# A Nanobody Against the Strand and Helices of a DUF2653 Protein

A histidine on a helix gives this binding site its character. It is an aromatic, polar side chain, and in the starting complex a tyrosine of the binder rests against it. Beside it, a strand near the start of the target's chain offers its backbone to the binder, and a loop near the end of the chain carries a lysine.

The target is a DUF2653 family protein from Priestia, possibly shown here as a single domain. The binder is a nanobody, a single antibody domain that binds mainly through three loops, CDR1 to CDR3. Nothing here was measured at the bench: the structures and the effects of every mutation alike are computed by a structure prediction model. Both chains are numbered sequentially from their first residue, not by an antibody scheme.

Target sequence: MMEIKFNEQNVHDSVCEYIAYHEKNVSPYEVSVELCTDDFEEFYARVEFGGYEKTIYTKELIEAIHLNLVDKHNFDRNMLKTEVTFAEGEGIIAFVKVERGLSLVK

Starting nanobody sequence: QVQLVESGGGLVQSGDSLRLSCTASGRPFSILDLGWYRQAPGKRRELVADIYSNGIEVYADSVKGRFTISRDNTKDTVYLQMNSLKPEDTAVYYCNAFNRRLNVEYWGKGTQVTVSS

A model of the two together, with the target as the first chain:
């Protein structure tokens, strides 16, 4: 079992890639992302691309983080459990627990 | 090719801290995924911590909260800060580098860490 830490830049970049993955003709470089939290400890991102604006919420933030791990690092999507949180001095970060990661033993 | 040289191992007491370093040469450091693995006598080599080229950090549950991996791309060096050491942490610690584009893995020769009661 292992835990993976995404810093704020990693979360931000994951959202950029996620938007580009789901939107045709959008590169990650043209996606503007602002990571946000509110007084109720909800986490979301305001995104802008190609003249469009939208907000993605915690479920989609987690999907973006998982997409990074699945596509780039060959993790099993079904074994990932993620918490998005705020850490003083670090910003909006995430911790991913891997329940049966195959890459632990080598 | 990449060559990895570990340093910083030694004998310490339970509760002490130790910092391991691993210096890489031979290829651009910034594109490598780096990590620390350990092997105790009679056990399989296990992951301790990884740090990807983009800065994502991975920790085994047995060391989270006690160990911190970091990298300094200006010095071609990866570090493992080990706090609150336990006798169970006694092992040979190996530096690992992985070039994802070439799918090639490199290992150091290891450094011994011994934690006495």
């Amino acid at each position: 079992m292992m835990e993976i830490k995404f810093n704020e830049q990693n979360v931000h970049d994951s959202v950029c890639e996620y938007i580009a993955y789901h939107e045709k003709n959008v590169s990650p470089y043209e996606v503007s992302v602002e990571l946000c939290t509110d007084d109720f400890e909800e986490f979301y991102a305001r995104v802008e691309f190609g003249g469009y604006e939208k907000t993605i919420y915690t479920k989609e933030l987690i999907e973006a983080i998982h997409l990074n791990l699945v596509d780039k690092h060959n993790f099993d999507r079904n074994m990932l459990k993620t918490e998005v949180t705020f850490a003083e001095g670090e910003g909006i970060i995430a911790f991913v627990k891997v329940e049966r990661g195959l890459s632990l033993v080598k | 090719q990449v060559q990895l040289v570990e340093s910083g191992g030694g004998l310490v007491q339970s509760g002490d801290s130790l910092r391991l370093s691993c210096t890489a040469s031979g290829r651009p450091f910034s594109i490598l995924d780096l990590g620390w693995y350990r092997q105790a006598p009679g056990k399989r080599r296990e992951l301790v911590a990884d740090i990807y080229s983009n800065g994502i950090e991975v920790y085994a549950d047995s060391v989270k909260g006690r160990f911190t991996i970091s990298r300094d791309n200006t010095k071609d060096t990866v570090y493992l800060q080990m706090n609150s050491l336990k006798p169970e942490d006694t092992a040979v610690y190996y530096c690992n580098a992985f070039n994802r584009r070439l799918n090639v893995e490199y290992w150091g020769k290891g450094t011994q860490v011994t934690v006495s009661s």

In the starting design, CDR2 does most of the work. Tyr52 packs against the target's His73, and Ile56 lies on Phe6 and Asn10. Val58 covers Met2 and Ile4. The backbones of Glu57, Tyr59 and Asp61 hydrogen-bond to those of the target's Lys5, Glu3 and Met1, a pattern typical of neighbouring strands. Lys64, in the framework, forms a salt bridge with Glu3, although the target's Lys97 is close by with the same charge. From CDR3, Arg100 reaches His73 and the backbone of Lys72. This design is the first "current lead", the running best to which each step is compared.

## CDR2 over Phe6, Asn10 and His73

With G55D + I56S in place, the binder is predicted to underperform the current lead by a wide margin. In the lead, Gly55 only grazes the target's Asn10, while Ile56 packs on Phe6 and Asn10. For the double mutant, the model finds no placement it trusts, so no new contacts can be read. Serine is smaller and more polar than isoleucine, which plausibly suits Phe6 less well, but the step cannot divide the blame between the two mutations. Neither is kept.

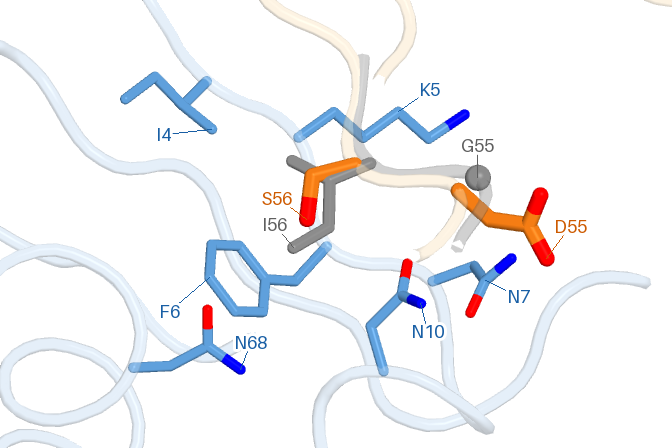
G55D and I56S laid onto the earlier design's pose, with the old side chains gray, the new ones orange and the target's Ile4, Lys5, Phe6, Asn7, Asn10 and Asn68 blue. Only one of the repeated predictions is pictured each time, with dashes for its possible hydrogen bonds; some don't hold up in repeat predictions, and the text doesn't count them.

The next step logs Y52D, and the predicted affinity for the target is much worsened. Tyr52 packs on the target's His73; with aspartate there, the modelled complex loses its well-defined pose. Aspartate is small, charged and has no ring, so a likely reason is that it cannot replace the aromatic surface that tyrosine lays against the histidine. The lead keeps Tyr52.

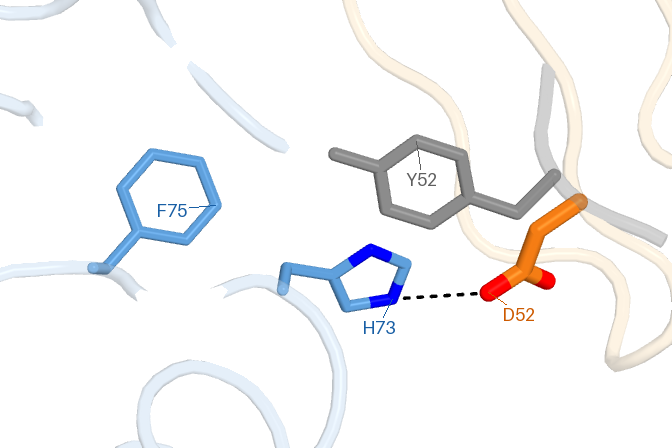
Y52D beside the target's His73 and Phe75.

## CDR3 beside Lys106

For N99D + E105D, relative to the current lead, binding is predicted to improve. Neither original residue holds a steady contact with the target, and Asp99 still has none. Asp105, however, forms a salt bridge with the target's Lys106. Nearby in the binder's framework, Tyr37 gains a hydrogen bond to Lys106 and Arg44 now packs on Val105. The opposite charges of aspartate and lysine offer a reasonable explanation, though the two mutations were never separated. Both are carried forward, and this double mutant becomes the current lead.

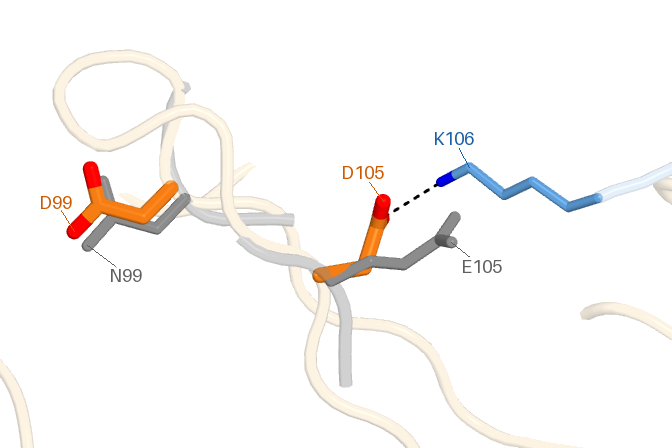
N99D and E105D with the target's Lys106.

## CDR1, CDR2 and the strand from Met2 to Lys5

D33S + Y52H against the current lead, in predicted binding: a large advantage to the lead. Asp33, in CDR1, has no steady contact with the target, whereas Tyr52 packs on His73. The variant has no reliable modelled pose. Histidine retains an aromatic ring but is smaller and more polar than tyrosine, which may weaken the packing; the change at position 33 could equally contribute. The lead is unchanged.

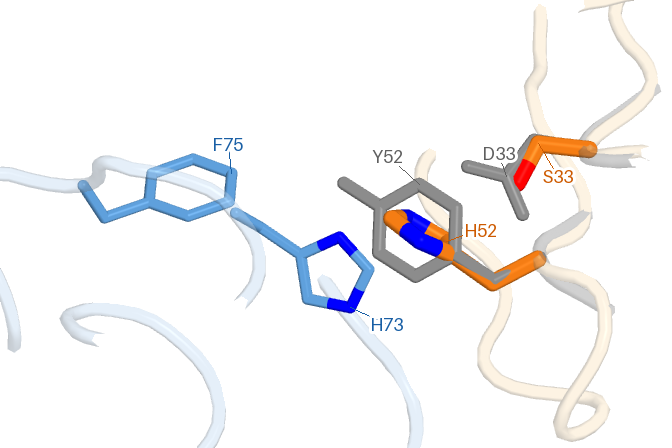
D33S and Y52H laid onto the earlier design's pose, with the target's His73 and Phe75.

With D33L in place, the binder is again expected to fall far short of the current lead. This step tests position 33 alone, and the confident pose disappears even though Asp33 has no steady partner on the target. The mutation exchanges a charged side chain for a greasy one, but the contacts do not explain why that costs so much. Asp33 stays.

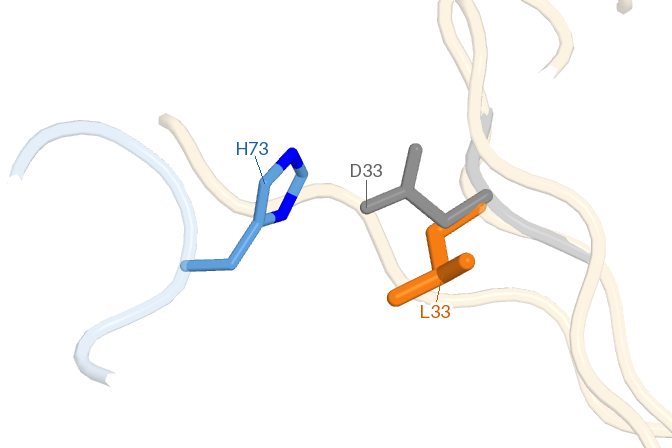
D33L laid onto the earlier design's pose, with the target's His73.

The following step logs Y52L + V58A, with predicted affinity much worsened. Tyr52 sits on the target's His73 and Val58 on Met2 and Ile4, so both mutations alter side chains that touch the target. No dependable pose remains. Leucine is nonpolar but has no ring, and alanine offers less surface to Met2 and Ile4; either loss could matter, and this step does not say which dominates. Both mutations are dropped.

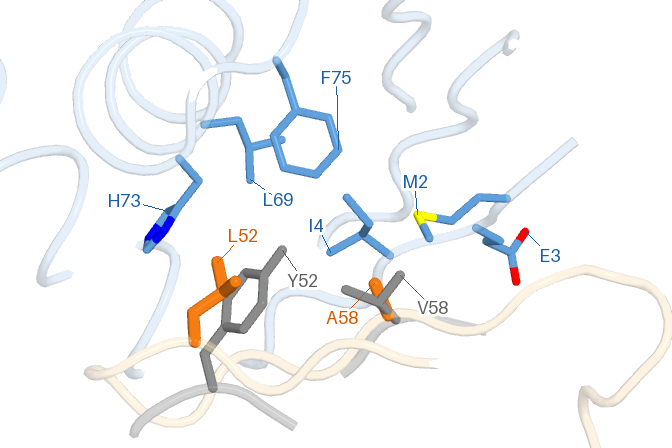
Y52L and V58A with the target's Met2, Glu3, Ile4, Leu69, His73 and Phe75.

For Y59N, relative to the current lead, binding is predicted to deteriorate, though less severely than in the steps that lose their pose. The backbone of residue 59 hydrogen-bonds to the backbone of the target's Glu3 both before and after, so the listed contact is unchanged. What differs is the side chain: asparagine is smaller than tyrosine and not aromatic. That loss may underlie the result, but the contacts do not demonstrate it. Tyr59 remains in the lead.

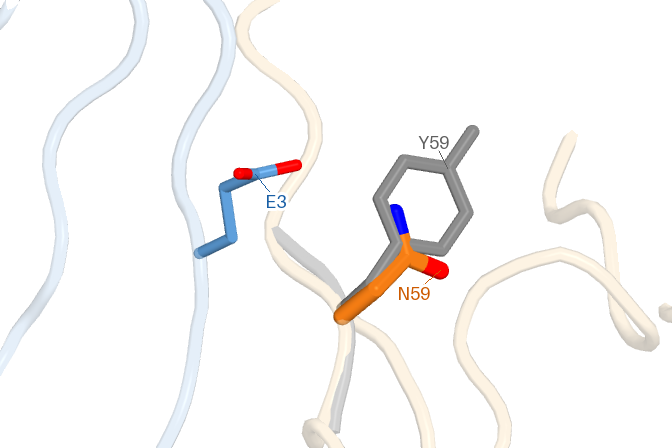
Y59N beside the target's Glu3.

E57D + N96D against the current lead, in predicted binding: the lead is far ahead. Glu57 bonds to the target's Lys5 backbone to backbone, and in this lead Asn96 of CDR3 hydrogen-bonds to Lys106. The variant gives no pose to rely on. E57D preserves the charge on a shorter side chain, while N96D brings a negative charge towards a lysine, which by charge alone ought to be tolerated. The contacts therefore leave the result unexplained, and the pair cannot be untangled. Neither mutation is adopted.

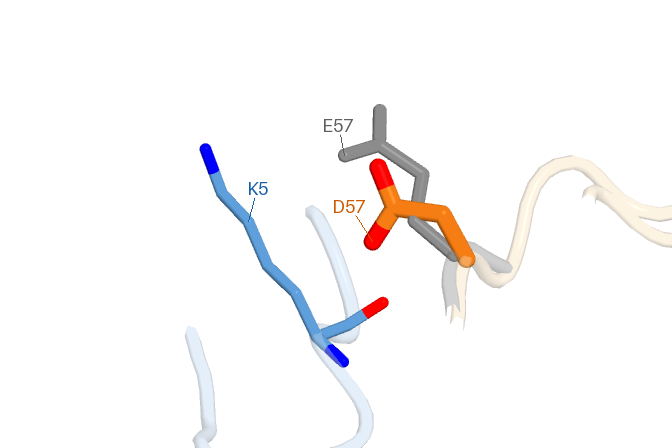
E57D laid onto the earlier design's pose, with the target's Lys5.

## The CDR2 tip between His73 and Phe6

With Y52V + G55V in place, the binder is modelled as much weaker than the current lead. Tyr52 supplies the packing on the target's His73; Gly55 touches Asn10 only lightly. Neither valine can be assigned a contact, because the prediction does not settle on a pose. Valine at position 52 lacks tyrosine's ring and much of its size, a probable handicap against histidine, while valine at 55 adds nonpolar bulk beside a polar asparagine. Their shares of the loss are unknown, and the lead stands.

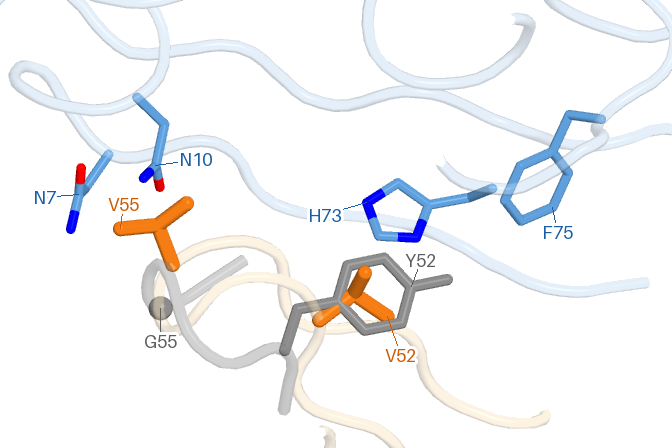
Y52V and G55V laid onto the earlier design's pose, with the target's Asn7, Asn10, His73 and Phe75.

The next step logs I56R, and predicted affinity for the target is much worsened. Here position 56 changes alone. Ile56 packs on the target's Phe6 and Asn10, and with arginine in its place the confident pose is gone. A long, charged side chain is probably a poor substitute for a compact nonpolar one next to phenylalanine. The lead retains Ile56.

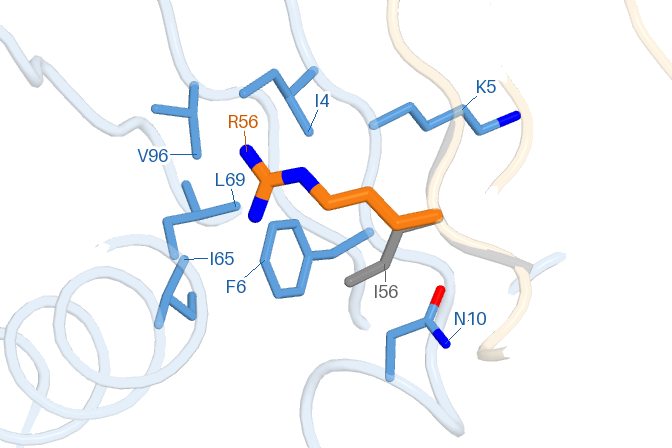
I56R laid onto the earlier design's pose, with the target's Ile4, Lys5, Phe6, Asn10, Ile65, Leu69 and Val96.

For I56K, relative to the current lead, binding is predicted to deteriorate sharply. The isoleucine packing on the target's Phe6 and Asn10 again has no trustworthy replacement in the model. Lysine differs in shape from arginine but shares its positive charge, so the same inference applies: this spot appears to favor a nonpolar side chain. The mutation is set aside.

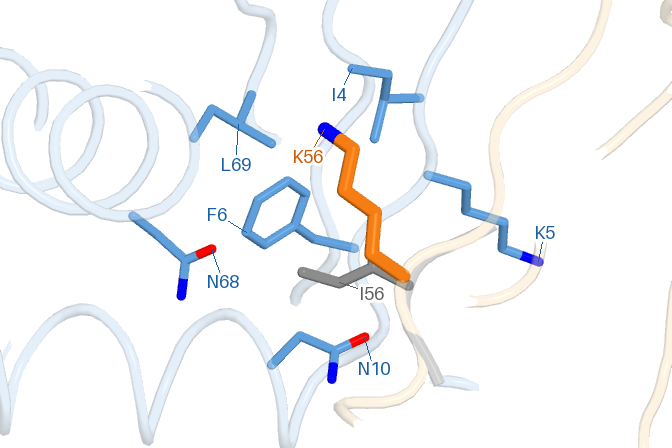
I56K laid onto the earlier design's pose, with the target's Ile4, Lys5, Phe6, Asn10, Asn68 and Leu69.

Y52T against the current lead, in predicted binding: a large advantage to the lead. Threonine keeps a hydroxyl group, as tyrosine has, but loses the ring that packs on the target's His73, and the model can no longer place the binder with confidence. The hydroxyl alone is evidently not enough in this prediction, which points towards the ring. Tyr52 stays.

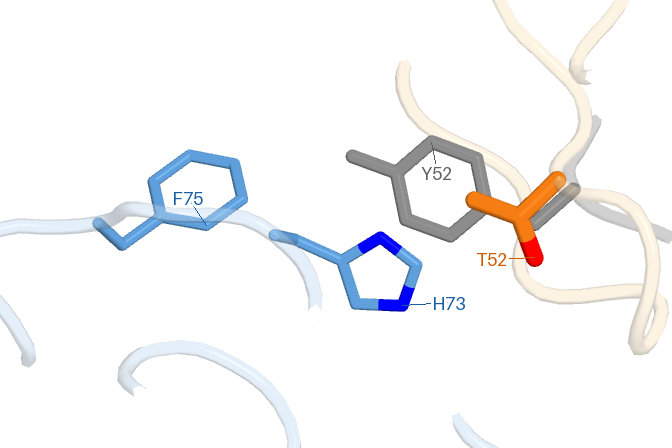
Y52T with the target's His73 and Phe75.

## Loop residues around the Asn10 and Lys106 contacts

With R101A in place, the binder is predicted to outbind the current lead. Arg101 belongs to CDR3 and has no steady contact with the target; Ala101 has none either. The mutation removes a large positively charged side chain without giving up a recorded interaction, but the contacts do not reveal where the gain comes from. R101A is carried forward into the new lead.

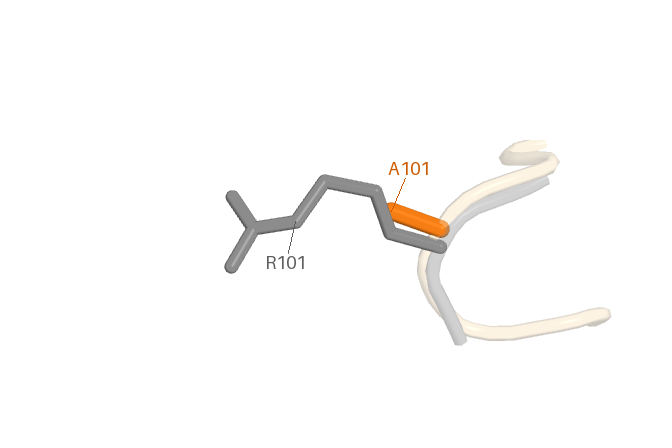
R101A in CDR3, with no target residue close enough to be drawn.

The following step logs N54S, and predicted affinity for the target is much improved. Residue 54, in CDR2, hydrogen-bonds to the target's Asn10 through its own backbone, and this bond survives the mutation. Serine is smaller than asparagine and still polar, so it may simply fit more easily here, but the unchanged contact does not account for so large a gain. N54S joins the lead.

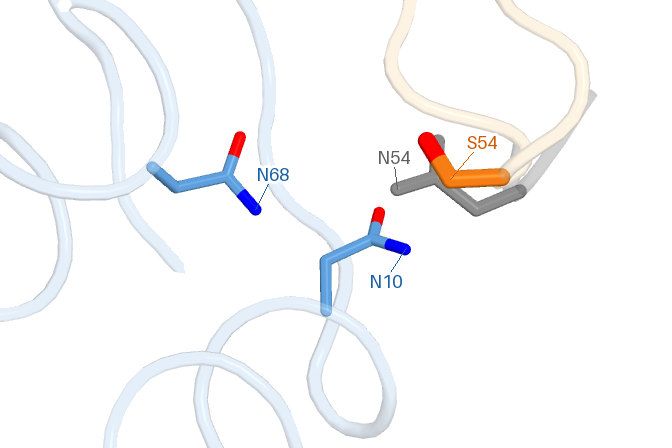
N54S with the target's Asn10 and Asn68.

For N103R, relative to the current lead, binding is predicted to deteriorate. Neither Asn103 nor Arg103 holds a steady contact with the target. The recorded difference lies elsewhere: the binder's Arg45 loses its backbone-to-backbone hydrogen bond with Lys106. A bulkier, positively charged side chain in CDR3 may disturb this neighbouring region indirectly, though that remains an inference. Asn103 is retained.

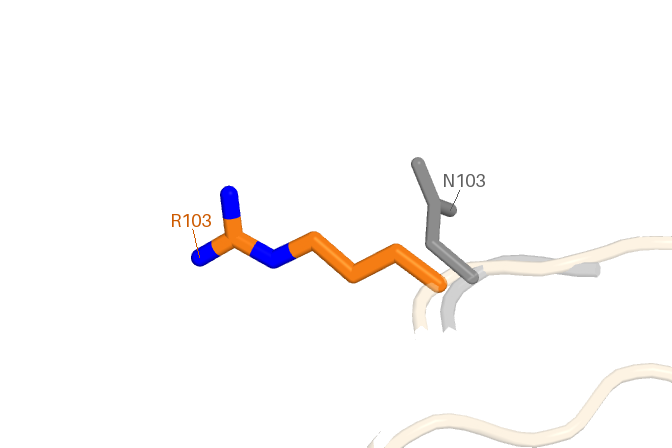
N103R in CDR3, with no target residue close enough to be drawn.

## His73 and Lys106 together

Y52L against the current lead, in predicted binding: the lead wins by a large margin. Leucine, seen earlier alongside V58A, is now tested alone, and the modelled pose is still lost. Because leucine is sizeable and nonpolar, greasiness by itself does not seem to replace tyrosine on the target's His73; the missing aromatic ring is the likelier reason. The mutation is not kept.

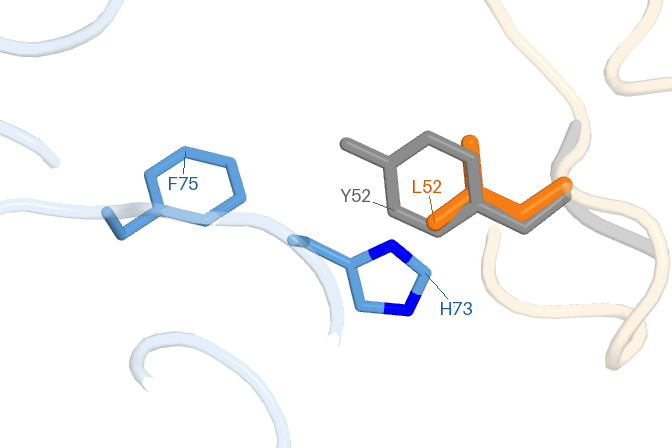
Y52L with the target's His73 and Phe75.

With Y52S + N96F in place, the binder is expected to underperform the current lead badly. Serine gives up the ring facing the target's His73, and phenylalanine cannot make the side-chain hydrogen bonds that asparagine can, where Asn96 bonds to Lys106. No reliable pose emerges. The change at 52 may suffice to explain this, given the single mutations already seen there, so the step says little about N96F itself. The lead is unaltered.

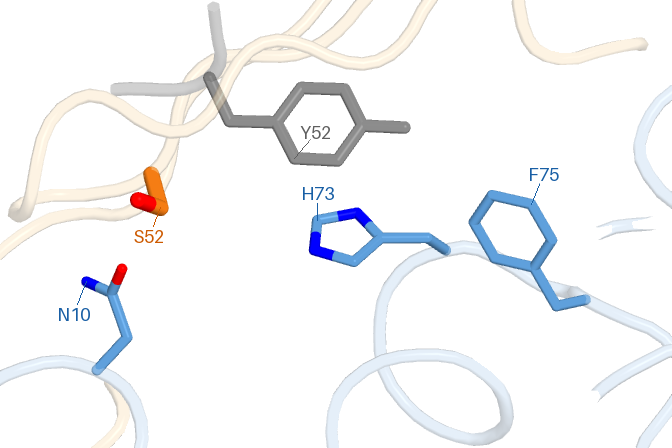
Y52S with the target's Asn10, His73 and Phe75.

The next step logs Y52L + R100K, and predicted affinity for the target is much worsened. In the lead, Tyr52 and Arg100 both pack on the target's His73; in the variant, neither replacement has a dependable position. Y52L alone already has this effect, and the lost aromatic ring again offers a plausible reason. Whether lysine could serve at position 100 is left open. Both original residues stay.

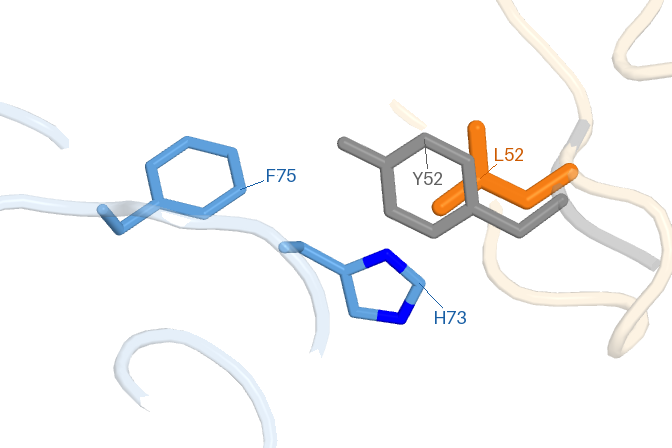
Y52L with the target's His73 and Phe75.

For D105E, relative to the current lead, binding is predicted to deteriorate. Glu105 still packs on the target's Lys106 and keeps the salt bridge, and Arg100 gains a hydrogen bond from its side chain to the backbone of Lys72. Against this, Arg44 no longer packs on Val105, and Arg45 loses its hydrogen bonds to Lys106. Glutamate has the same charge but is longer, so the extra length may be what unsettles these neighbours. Asp105 remains.

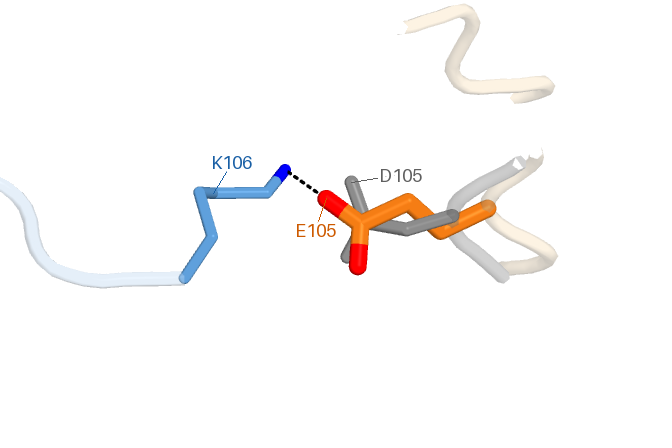
D105E with the target's Lys106.

## The complete interface

The best design overall is the starting nanobody carrying N54S + N99D + R101A + E105D. It is predicted to bind far better than the starting design, and its modelled interface is confident.

Final nanobody sequence: QVQLVESGGGLVQSGDSLRLSCTASGRPFSILDLGWYRQAPGKRRELVADIYSSGIEVYADSVKGRFTISRDNTKDTVYLQMNSLKPEDTAVYYCNAFDRALNVDYWGKGTQVTVSS

CDR2 keeps its original contacts along the target's first strand and on His73. The clearest difference is around the loop near the end of the target's chain. There, Asp105, Asn96, Tyr37, Arg45 and Trp107 all engage Lys106, Arg44 packs on Val105, and Leu47 meets Leu104 through both backbone and side chain.

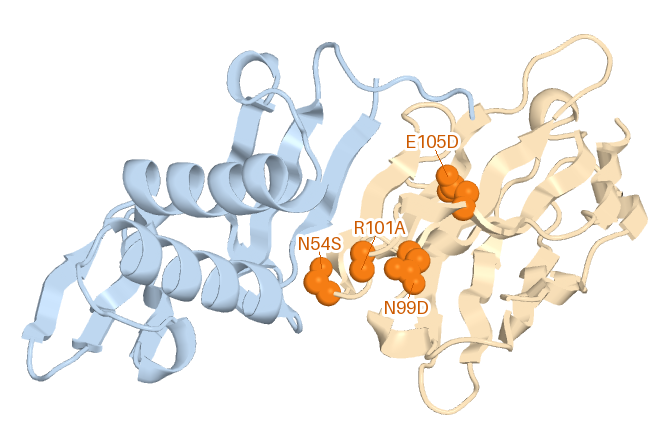
The whole final complex, with the target pale blue, the binder pale orange and the side chains that differ from the start shown as orange spheres.

## What this target wants from a binder

The predictions favor a tyrosine at binder position 52, against the target's His73. Aspartate, threonine and leucine each fail there alone, so neither a hydroxyl nor nonpolar bulk appears sufficient. Histidine, valine and serine also fail, but only in company with other mutations. Position 56 favors a nonpolar side chain on Phe6 and Asn10: arginine and lysine fail alone, and serine fails alongside G55D.

Along the strand from Met1 to Lys5, the binder's backbone carries much of the pairing, yet side chains still matter: Y59N is predicted to weaken binding with its backbone bond intact. Val58 and Glu57 are best left alone, although their mutations were tested only in pairs. At position 54, where the backbone bonds to Asn10, serine is favored over asparagine for reasons the contacts do not show.

Near Lys106, a negative charge at position 105 is favored, and aspartate more than glutamate. Asn96 also bonds to this lysine, but its replacements were never tested alone. The same caution applies to glycine at 55, arginine at 100 and aspartate at 99.

Positions without steady target contacts still deserve care. The predictions favor alanine over arginine at 101, disfavor arginine at 103, and strongly disfavor leucine at 33. The broad advice is to keep the aromatic and nonpolar anchors of CDR2, match the charge of Lys106 with a short acidic side chain, and avoid placing charge over Phe6.